The target was the anaerobic ribonucleoside-triphosphate reductase-activating protein from Bacillota.

Target sequence: MKLRIAGYERESVVDGPGIRFVIFAQGCPHRCKGCHNPETWDFSGGREVTEEELLSIIKATKLLRGVTFSGGEPFAQAQAFASLAEKVKGLGLDIVTYTGYTFEEILEMAQHDPDKKRLLELSDLLVDGPYIEKERDISLPFRGSRNQRLIAVKDSLALGRAVVTSI

The binding site lay mostly on loops, where nonpolar side chains sat among exposed backbone groups and a few charges. The binder was a 67-residue minibinder that met it with two helices.

Starting binder: SEEEILRILRVMRKVIRDMREIIRGIEEVIESGTGDYEAIRNFLERLGQLIEQLQYLIRKLEEAIAQ

This is the structural model for those sequences.
């Protein structure tokens, strides 16, 4: 299956817990003011890669705790990212997903979209919410603005409501 | 291998760079006189995470040297 990406970072120390392979999705409907990655907004930008190509690089990268989906909006390519996430978790790596949607918005969409449901379920940690420049806070772990949350997805699904964690 | 060792050292340098930035962030909060204890707590939590990453990298470096 193919993914449209802006790029990847093999060993990131700032995009979730541990050392992470980060994939920057291309295409974003949110267009947040002051976005850190505005080059990822254009759905026709970036390049196509196969999940097999990405998996090959991930397997070759020995320091990883997990893979982070970031960039534009991973849920805009939920089928492709969910397929990749299944295989990444099969390698014993965890999944962090960044999204401009809230957990509640994704839950609602998941009722009608099995691919978004699957990507949500495969995510161990969800960093939810749009970047809001007025709420910028450089002290926050893994977040750019105070409105954004770290969602413990498994617990949240079990309870039917957002379980916010600190890491 | 030397290649693996050098790669681990490069990642360690990224971790150390981030730790220095966090310490500067704490200094700026203190110098501002605002008493923003929540920002300091957040910075300290991030520093703890980076310490854990550094400890992990030290173990990986020891393994790479031992081979």
């Amino acid at each position: 299956m193919k993914l449209r990406i802006a790029g990847y970072e093999r060993e990131s120390v700032v995009d979730g817990p541990g050392i992470r392979f980060v994939i920057f999705a291309q295409g974003c409907p949110h267009r947040c003011k002051g976005c850190h990655n505005p080059e990822t907004w254009d759905f026709s930008g970036g390049r196509e890669v196969t999940e097999e190509e990405l998996l090959s690089i991930i397997k070759a990268t020995k320091l990883l705790r997990g893979v982070t989906f970031s960039g534009g909006e991973p849920f805009a390519q939920a089928q492709a990212f969910a397929s990749l996430a299944e295989k990444v978790k099969g390698l014993g790596l965890d999944i962090v997903t960044y999204t401009g949607y809230t957990f509640e918005e994704i839950l609602e969409m998941a009722q009608h979209d099995p691919d978004k449901k699957r990507l949500l379920e495969l995510s161990d940690l969800l960093v939810d919410g749009p970047y809001i420049e007025k709420e910028r806070d450089i002290s926050l772990p893994f977040r750019g603005s105070r409105n954004q949350r770290l969602i413990a997805v498994k617990d949240s699904l079990a309870l039917g409501r957002a379980v916010v964690t600190s890491i | 291998s030397e290649e693996e060792i050098l790669r681990i050292l490069r990642v360690m340098r990224k971790v150390i760079r981030d730790m220095r930035e966090i310490i500067r962030g704490i200094e700026e909060v203190i110098e501002s006189g605002t008493g923003d204890y929540e920002a300091i707590r957040n910075f300290l939590e991030r520093l703890g995470q980076l310490i854990e990453q550094l400890q992990y990298l030290i173990r990986k470096l020891e393994e790479a040297i031992a081979q």

Helix 1 faced target Glu9, Glu11, Val13 and Leu63. Helix 2 ran from the target's Ile138 to Pro141 loop, past Ile167, to Gly18, Ile19 and Leu63. All structures and outcomes here were computed predictions, not laboratory measurements.

## Round 1: Glu45 to Arg, Arg46 to Gln

On helix 2, Glu45 only grazed target Ser166 and Ile167, while Arg46 hydrogen-bonded to the Ile138 backbone and lay against Leu140 and Pro141. With both substituted, predicted affinity held about level, and the starting design stayed.

Arg45 remained peripheral. Gln46 bonded to the target's Ser139 backbone and still touched Pro141, while binder Asn42 lost its bond to Ser139. The new backbone bond may have offset the losses.

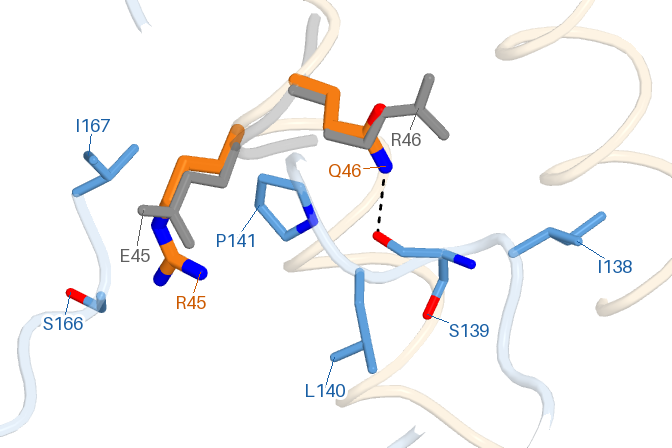
Arg46 to Gln and Glu45 to Arg near target Ile138 to Pro141, with old side chains gray, new ones orange and target residues blue. In every panel, a dashed line is a polar contact in that particular model; a bond that most other predictions lack is treated as absent in the text.

## Round 2: Val11 to Leu, Lys60 to Met

Binder Val11 rested against target Glu11 and Leu63, and Lys60 reached Leu63 from helix 2. Predicted affinity fell sharply. The binder could not be placed reliably, so no new contacts could be read. A larger residue at position 11 may have crowded the interface, but either substitution could have been responsible.

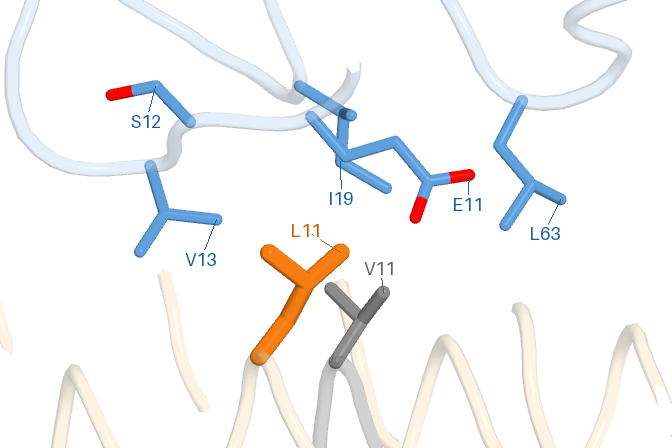
Val11 to Leu beside target Glu11, Val13, Ile19 and Leu63.

## Round 3: Lys14 to His

Lys14, on helix 1, formed a salt bridge with target Glu9 and a hydrogen bond to the Glu11 backbone. Histidine brought a large fall in predicted affinity and left the binding orientation uncertain. Shorter than lysine and mostly uncharged at neutral pH, it probably could not serve both partners.

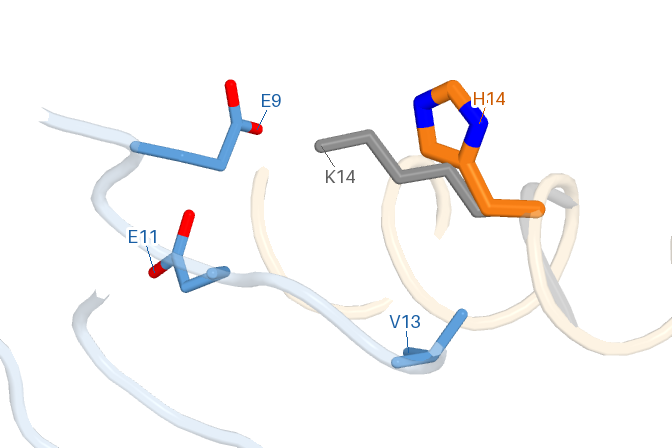
Lys14 to His, overlaid on the earlier design's pose, with target Glu9, Glu11 and Val13.

## Round 4: Lys14 to Met, Phe43 to His

The same lysine was replaced together with Phe43, which lay on helix 2 against target Ile138 and Ser139. Predicted affinity dropped steeply, and no dependable arrangement of the complex emerged. Methionine cannot form a salt bridge, and histidine is more polar than phenylalanine, so both may have contributed.

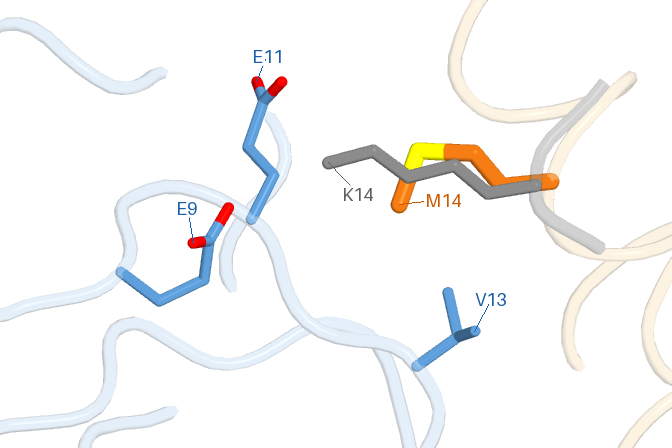
Lys14 to Met near target Glu9, Glu11 and Val13.

## Round 5: Phe43 to Asn, Gln53 to His

Binder Phe43 covered target Ile138 and Ser139. Farther along helix 2, Gln53 touched target Val13 and Gly18 and bonded to the Gly18 backbone. The pair of substitutions lowered predicted affinity greatly. The modelled placement was too uncertain to interpret, though disturbing two footholds of one helix was a plausible cause.

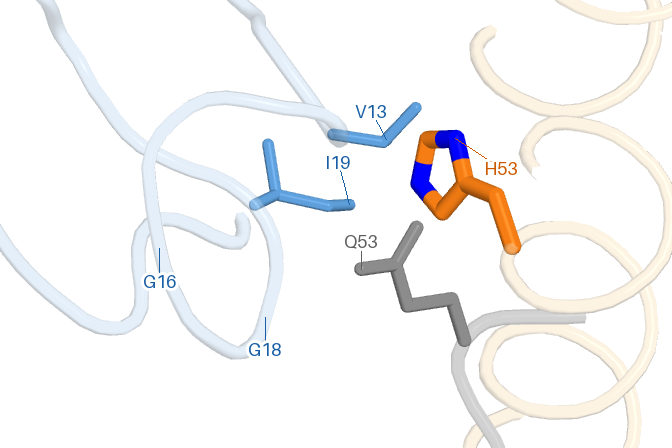
Gln53 to His near target Val13, Gly18 and Ile19.

## Round 6: Leu50 to Gln

Leu50, in the middle of helix 2, made only glancing contact with target Val13. Predicted affinity rose greatly with glutamine, and this variant became the best design so far.

Gln50 hydrogen-bonded to the Val13 backbone. Binder Asp18 also gained contact with target Val14, and binder Gln53 with Ile19. The amide probably satisfied a backbone group that leucine could not, helping both helices settle against this loop.

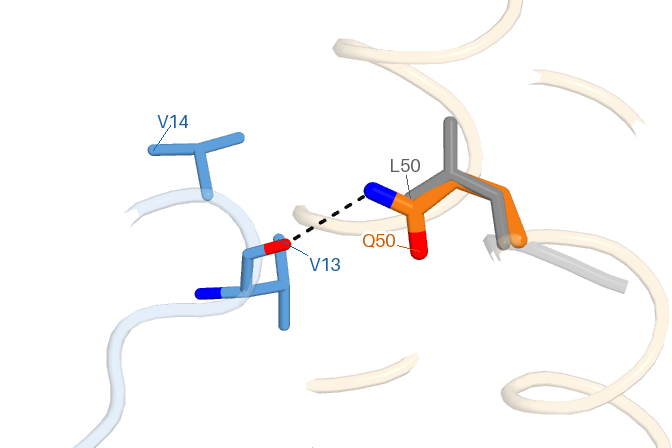
Leu50 to Gln beside target Val13 and Val14.

## Round 7: Lys14 to Arg, Phe43 to Leu

In the Gln50 design, binder Lys14 still held target Glu9 and Glu11, and Phe43 still met Ile138 and Ser139. Replacing both sent predicted affinity far down.

Arg14 kept both of lysine's interactions, but Leu43 lost target Ile138. Binder Asn42 lost its Ser139 bond and binder Val11 its contact with Ile19, although Tyr56 gained packing against target Leu63. The contacts pointed toward the missing ring, without excluding a cost from arginine.

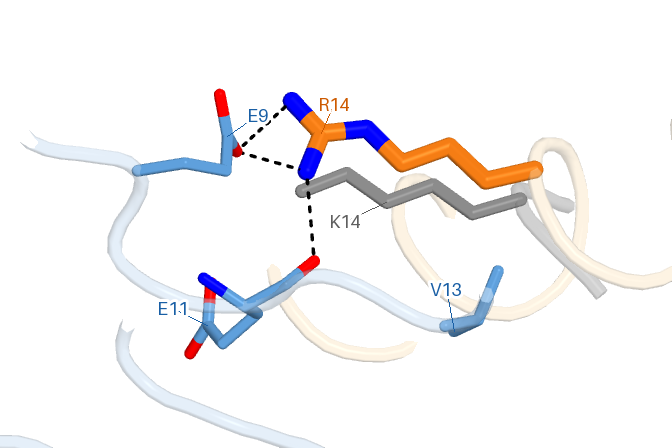
Lys14 to Arg with target Glu9, Glu11 and Val13.

## Round 8: Lys60 to Glu

Lys60, late in helix 2, leaned on target Leu63. Reversing its charge left predicted affinity about the same, and lysine was retained. Glu60 also touched Leu63, which gained contact with binder Tyr56 and lost it with Val11. The carbon portion of the side chain seemed to make this contact regardless of charge.

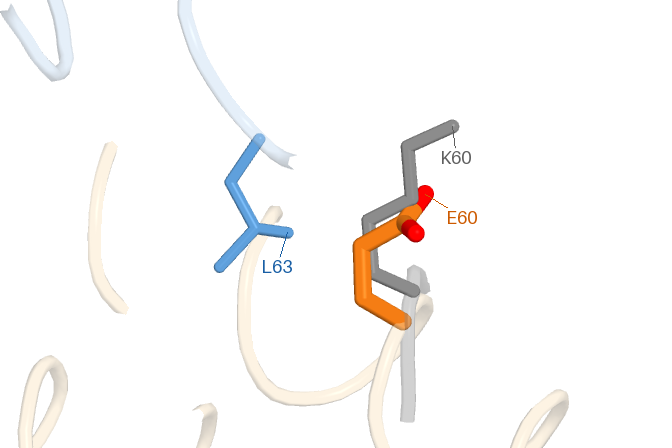
Lys60 to Glu next to target Leu63.

## Round 9: Phe43 to Met

Here binder Phe43, the ring against target Ile138 and Ser139, was changed alone. Predicted affinity fell. Met43 reached both residues, and binder Arg10 gained a salt bridge with target Glu11, so the contacts did not explain the decline. A flexible chain may have fitted the loop less well than a flat, rigid ring.

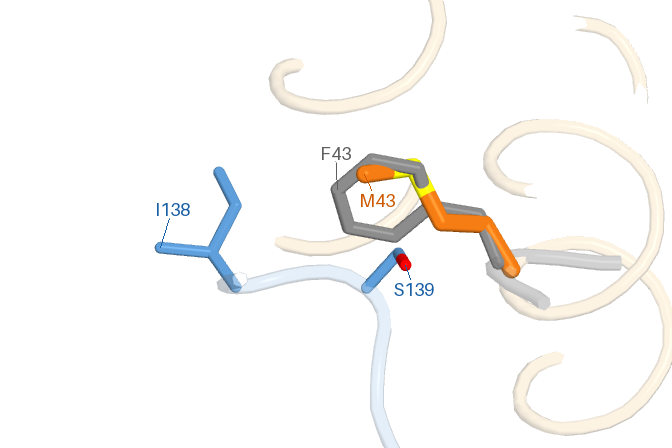
Phe43 to Met beside target Ile138 and Ser139.

## Round 10: Glu28 to Trp

Glu28, toward the end of helix 1, just brushed target Ile138. There was no appreciable change in predicted affinity, and the substitution was not kept. Trp28 found no consistent partner on the target, suggesting that the position lay too far out for added bulk to help.

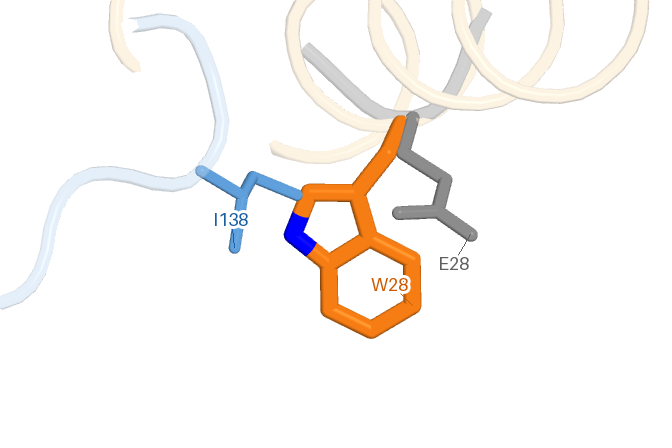
Glu28 to Trp with target Ile138.

## Round 11: Gln53 to Ile

Binder Gln53 bonded to the target's Gly18 backbone and touched Gly18 and Ile19. Isoleucine raised predicted affinity and joined Gln50 in the best design so far.

Ile53 gave up the hydrogen bond but nestled against target Val13, Gly18 and Ile19, while binder Val11 lost contact with Leu63. On this nonpolar patch, burying a branched hydrocarbon apparently outweighed the polar bond.

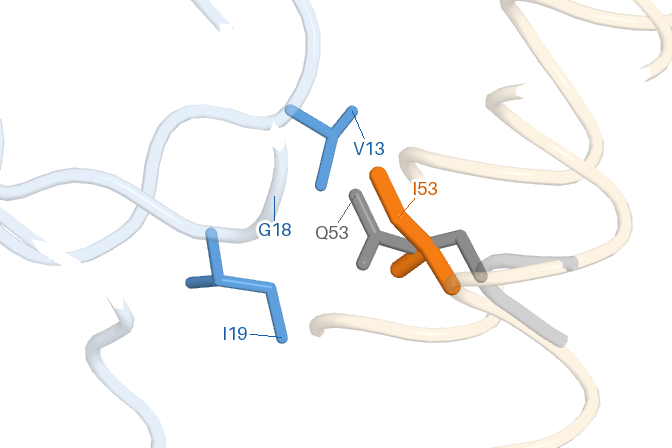
Gln53 to Ile among target Val13, Gly18 and Ile19.

## Round 12: Val15 to Thr

Val15, on helix 1, sat against target Val13. Predicted affinity was essentially unchanged with threonine, so valine stayed. Thr15, similar in shape but more polar, only skimmed Val13, which suggested that close packing here contributed little.

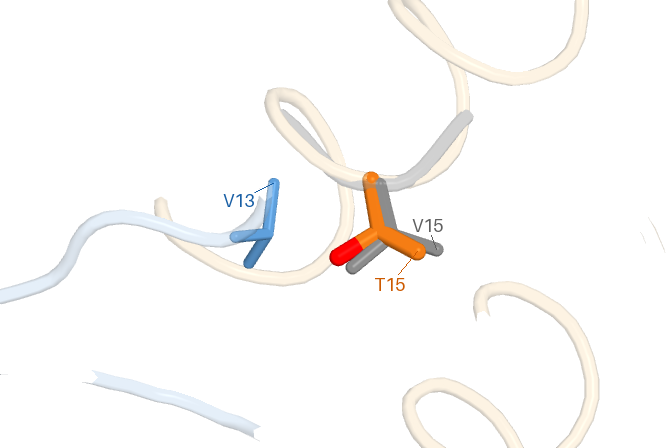
Val15 to Thr beside target Val13.

## Round 13: Phe43 to Ser

Binder Phe43, still against target Ile138 and Ser139, was exchanged for a small polar residue. A large drop in predicted affinity followed. Ser43 lost Ile138 and scarcely reached Ser139, and binder Asn42 lost its hydrogen bond to Ser139. The ring probably both covered the loop and helped hold its neighbor in bonding position.

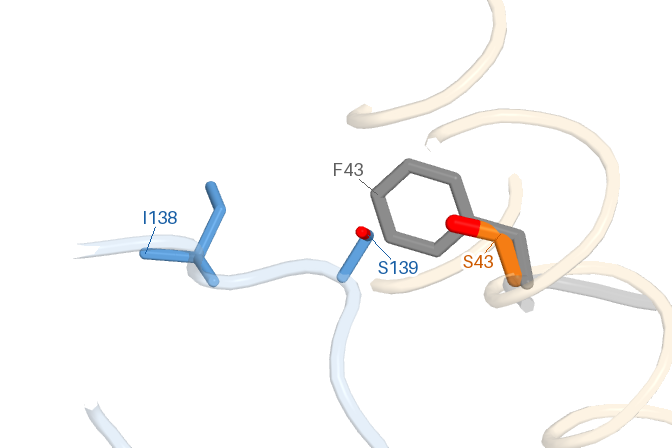
Phe43 to Ser near target Ile138 and Ser139.

## Round 14: Asp18 to Val, Gln49 to Phe

Asp18 on helix 1 touched target Val14, and Gln49 on helix 2 touched target Ile167. Predicted affinity rose, and both substitutions were carried into the best design so far.

Val18 kept the Val14 contact, while Phe49 spanned target Pro141, Phe142 and Ile167. Binder Glu45 and Arg46 gained packing against Pro141 and Leu140, respectively. Each substitution matched a nonpolar side chain to a nonpolar surface, a likely benefit, but neither was tested alone.

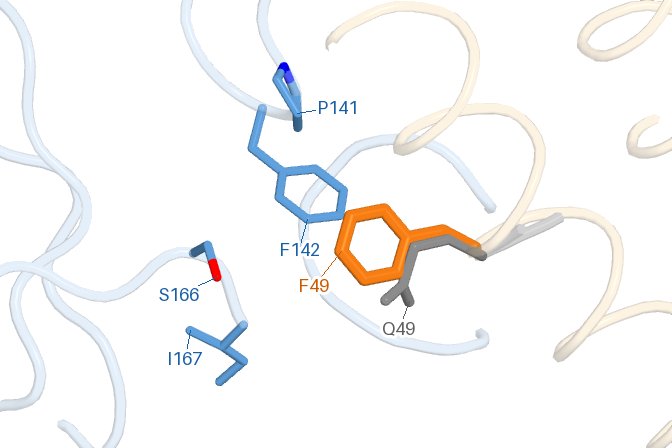
Gln49 to Phe among target Pro141, Phe142, Ser166 and Ile167.

## Round 15: Arg10 to Lys, Arg46 to Gln

Binder Arg10 had marginal contact with target Glu11, and binder Arg46 bonded to the Ile138 backbone while lying along Leu140 and Pro141. Predicted affinity hardly moved, and neither substitution was adopted.

Lys10 made no lasting contact. Gln46 preserved the packing and bonded to the backbones of target Ile138 and Ser139. As in round 1, a neutral hydrogen-bonding residue seemed able to stand in for arginine.

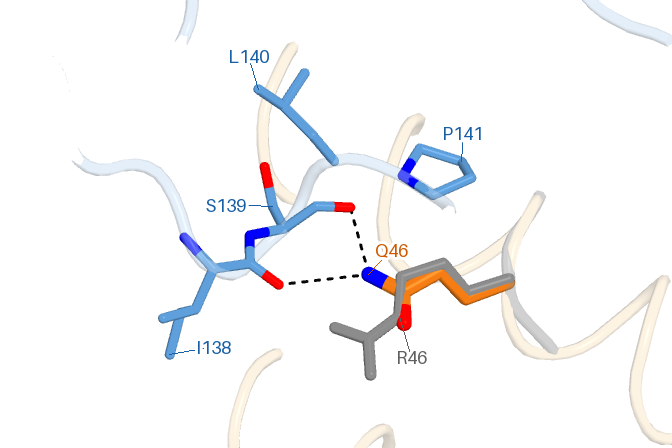
Arg46 to Gln along target Ile138, Ser139, Leu140 and Pro141.

## Round 16: Ile53 to Leu, Tyr56 to Trp

Binder Ile53 covered target Val13, Gly18 and Ile19. One turn along, Tyr56 lay against target Ile19 and Leu63 and bonded to the Leu63 backbone. With both replaced, predicted affinity fell.

Leu53 kept the same partners, but Trp56 lost Ile19 and the hydrogen bond. Binder Leu57 lost both Ile19 and Leu63, although binder Arg10 gained a salt bridge with Glu11. The bulkier ring may have lifted this end of the helix, but its effect was not separated from that of Leu53.

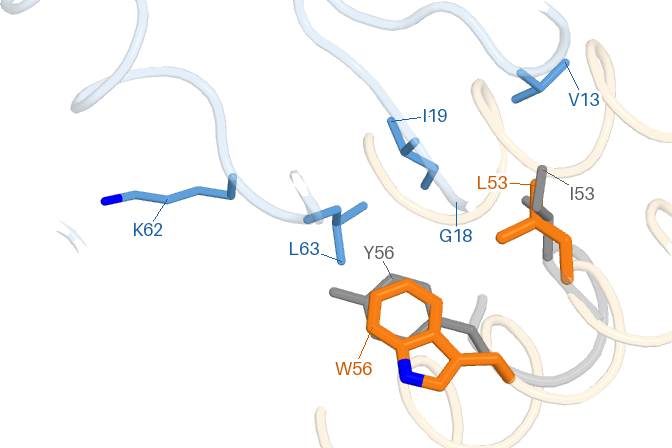
Ile53 to Leu and Tyr56 to Trp with target Val13, Gly18, Ile19, Lys62 and Leu63.

## What the predictions favored

The best design overall came from round 14 and carried Asp18 to Val, Gln49 to Phe, Leu50 to Gln and Gln53 to Ile. Its predicted affinity was far above that of the start, and its interface was modelled with confidence.

Final binder: SEEEILRILRVMRKVIRVMREIIRGIEEVIESGTGDYEAIRNFLERLGFQIEILQYLIRKLEEAIAQ

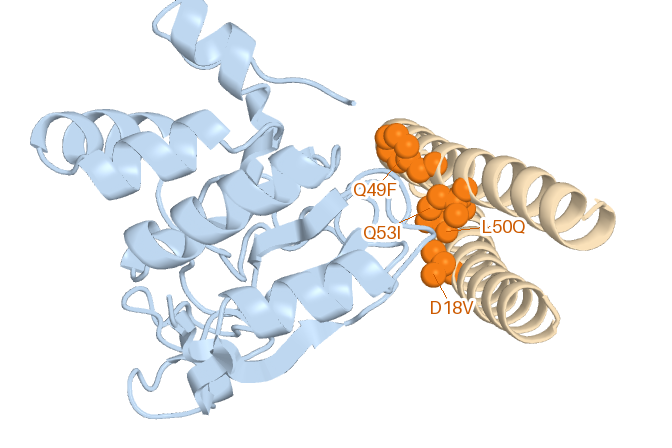
The final complex, with the target pale blue, the binder pale orange and side chains that differ from the start as orange spheres.

On helix 2, the predictions favored hydrogen bonds to the target's backbone, flanked by nonpolar packing. Gln50, bonded to target Val13, gave the largest rise, and Ile53 suited the adjoining Val13 and Ile19 surface. Position 43 favored phenylalanine against target Ile138 and Ser139, while position 46 accepted arginine or glutamine. Phe49 against target Pro141, Phe142 and Ile167 was favored jointly with helix 1's Val18 against Val14. Elsewhere on helix 1, Lys14 supplied a long, positive side chain for target Glu9 and the Glu11 backbone.

The predictions argued most consistently against replacing binder Lys14 or Phe43, since every variant lacking either fared worse. Paired substitutions also suggested caution about extra bulk at Val11 and Tyr56, whereas the changes tried at binder positions 10, 15, 28 and 45, and charge reversal at 60, offered no gain. Overall, the favored binder kept its lysine and aromatic anchors, gave the exposed loop backbone a polar partner, and covered the neighboring nonpolar patches with side chains that fitted them.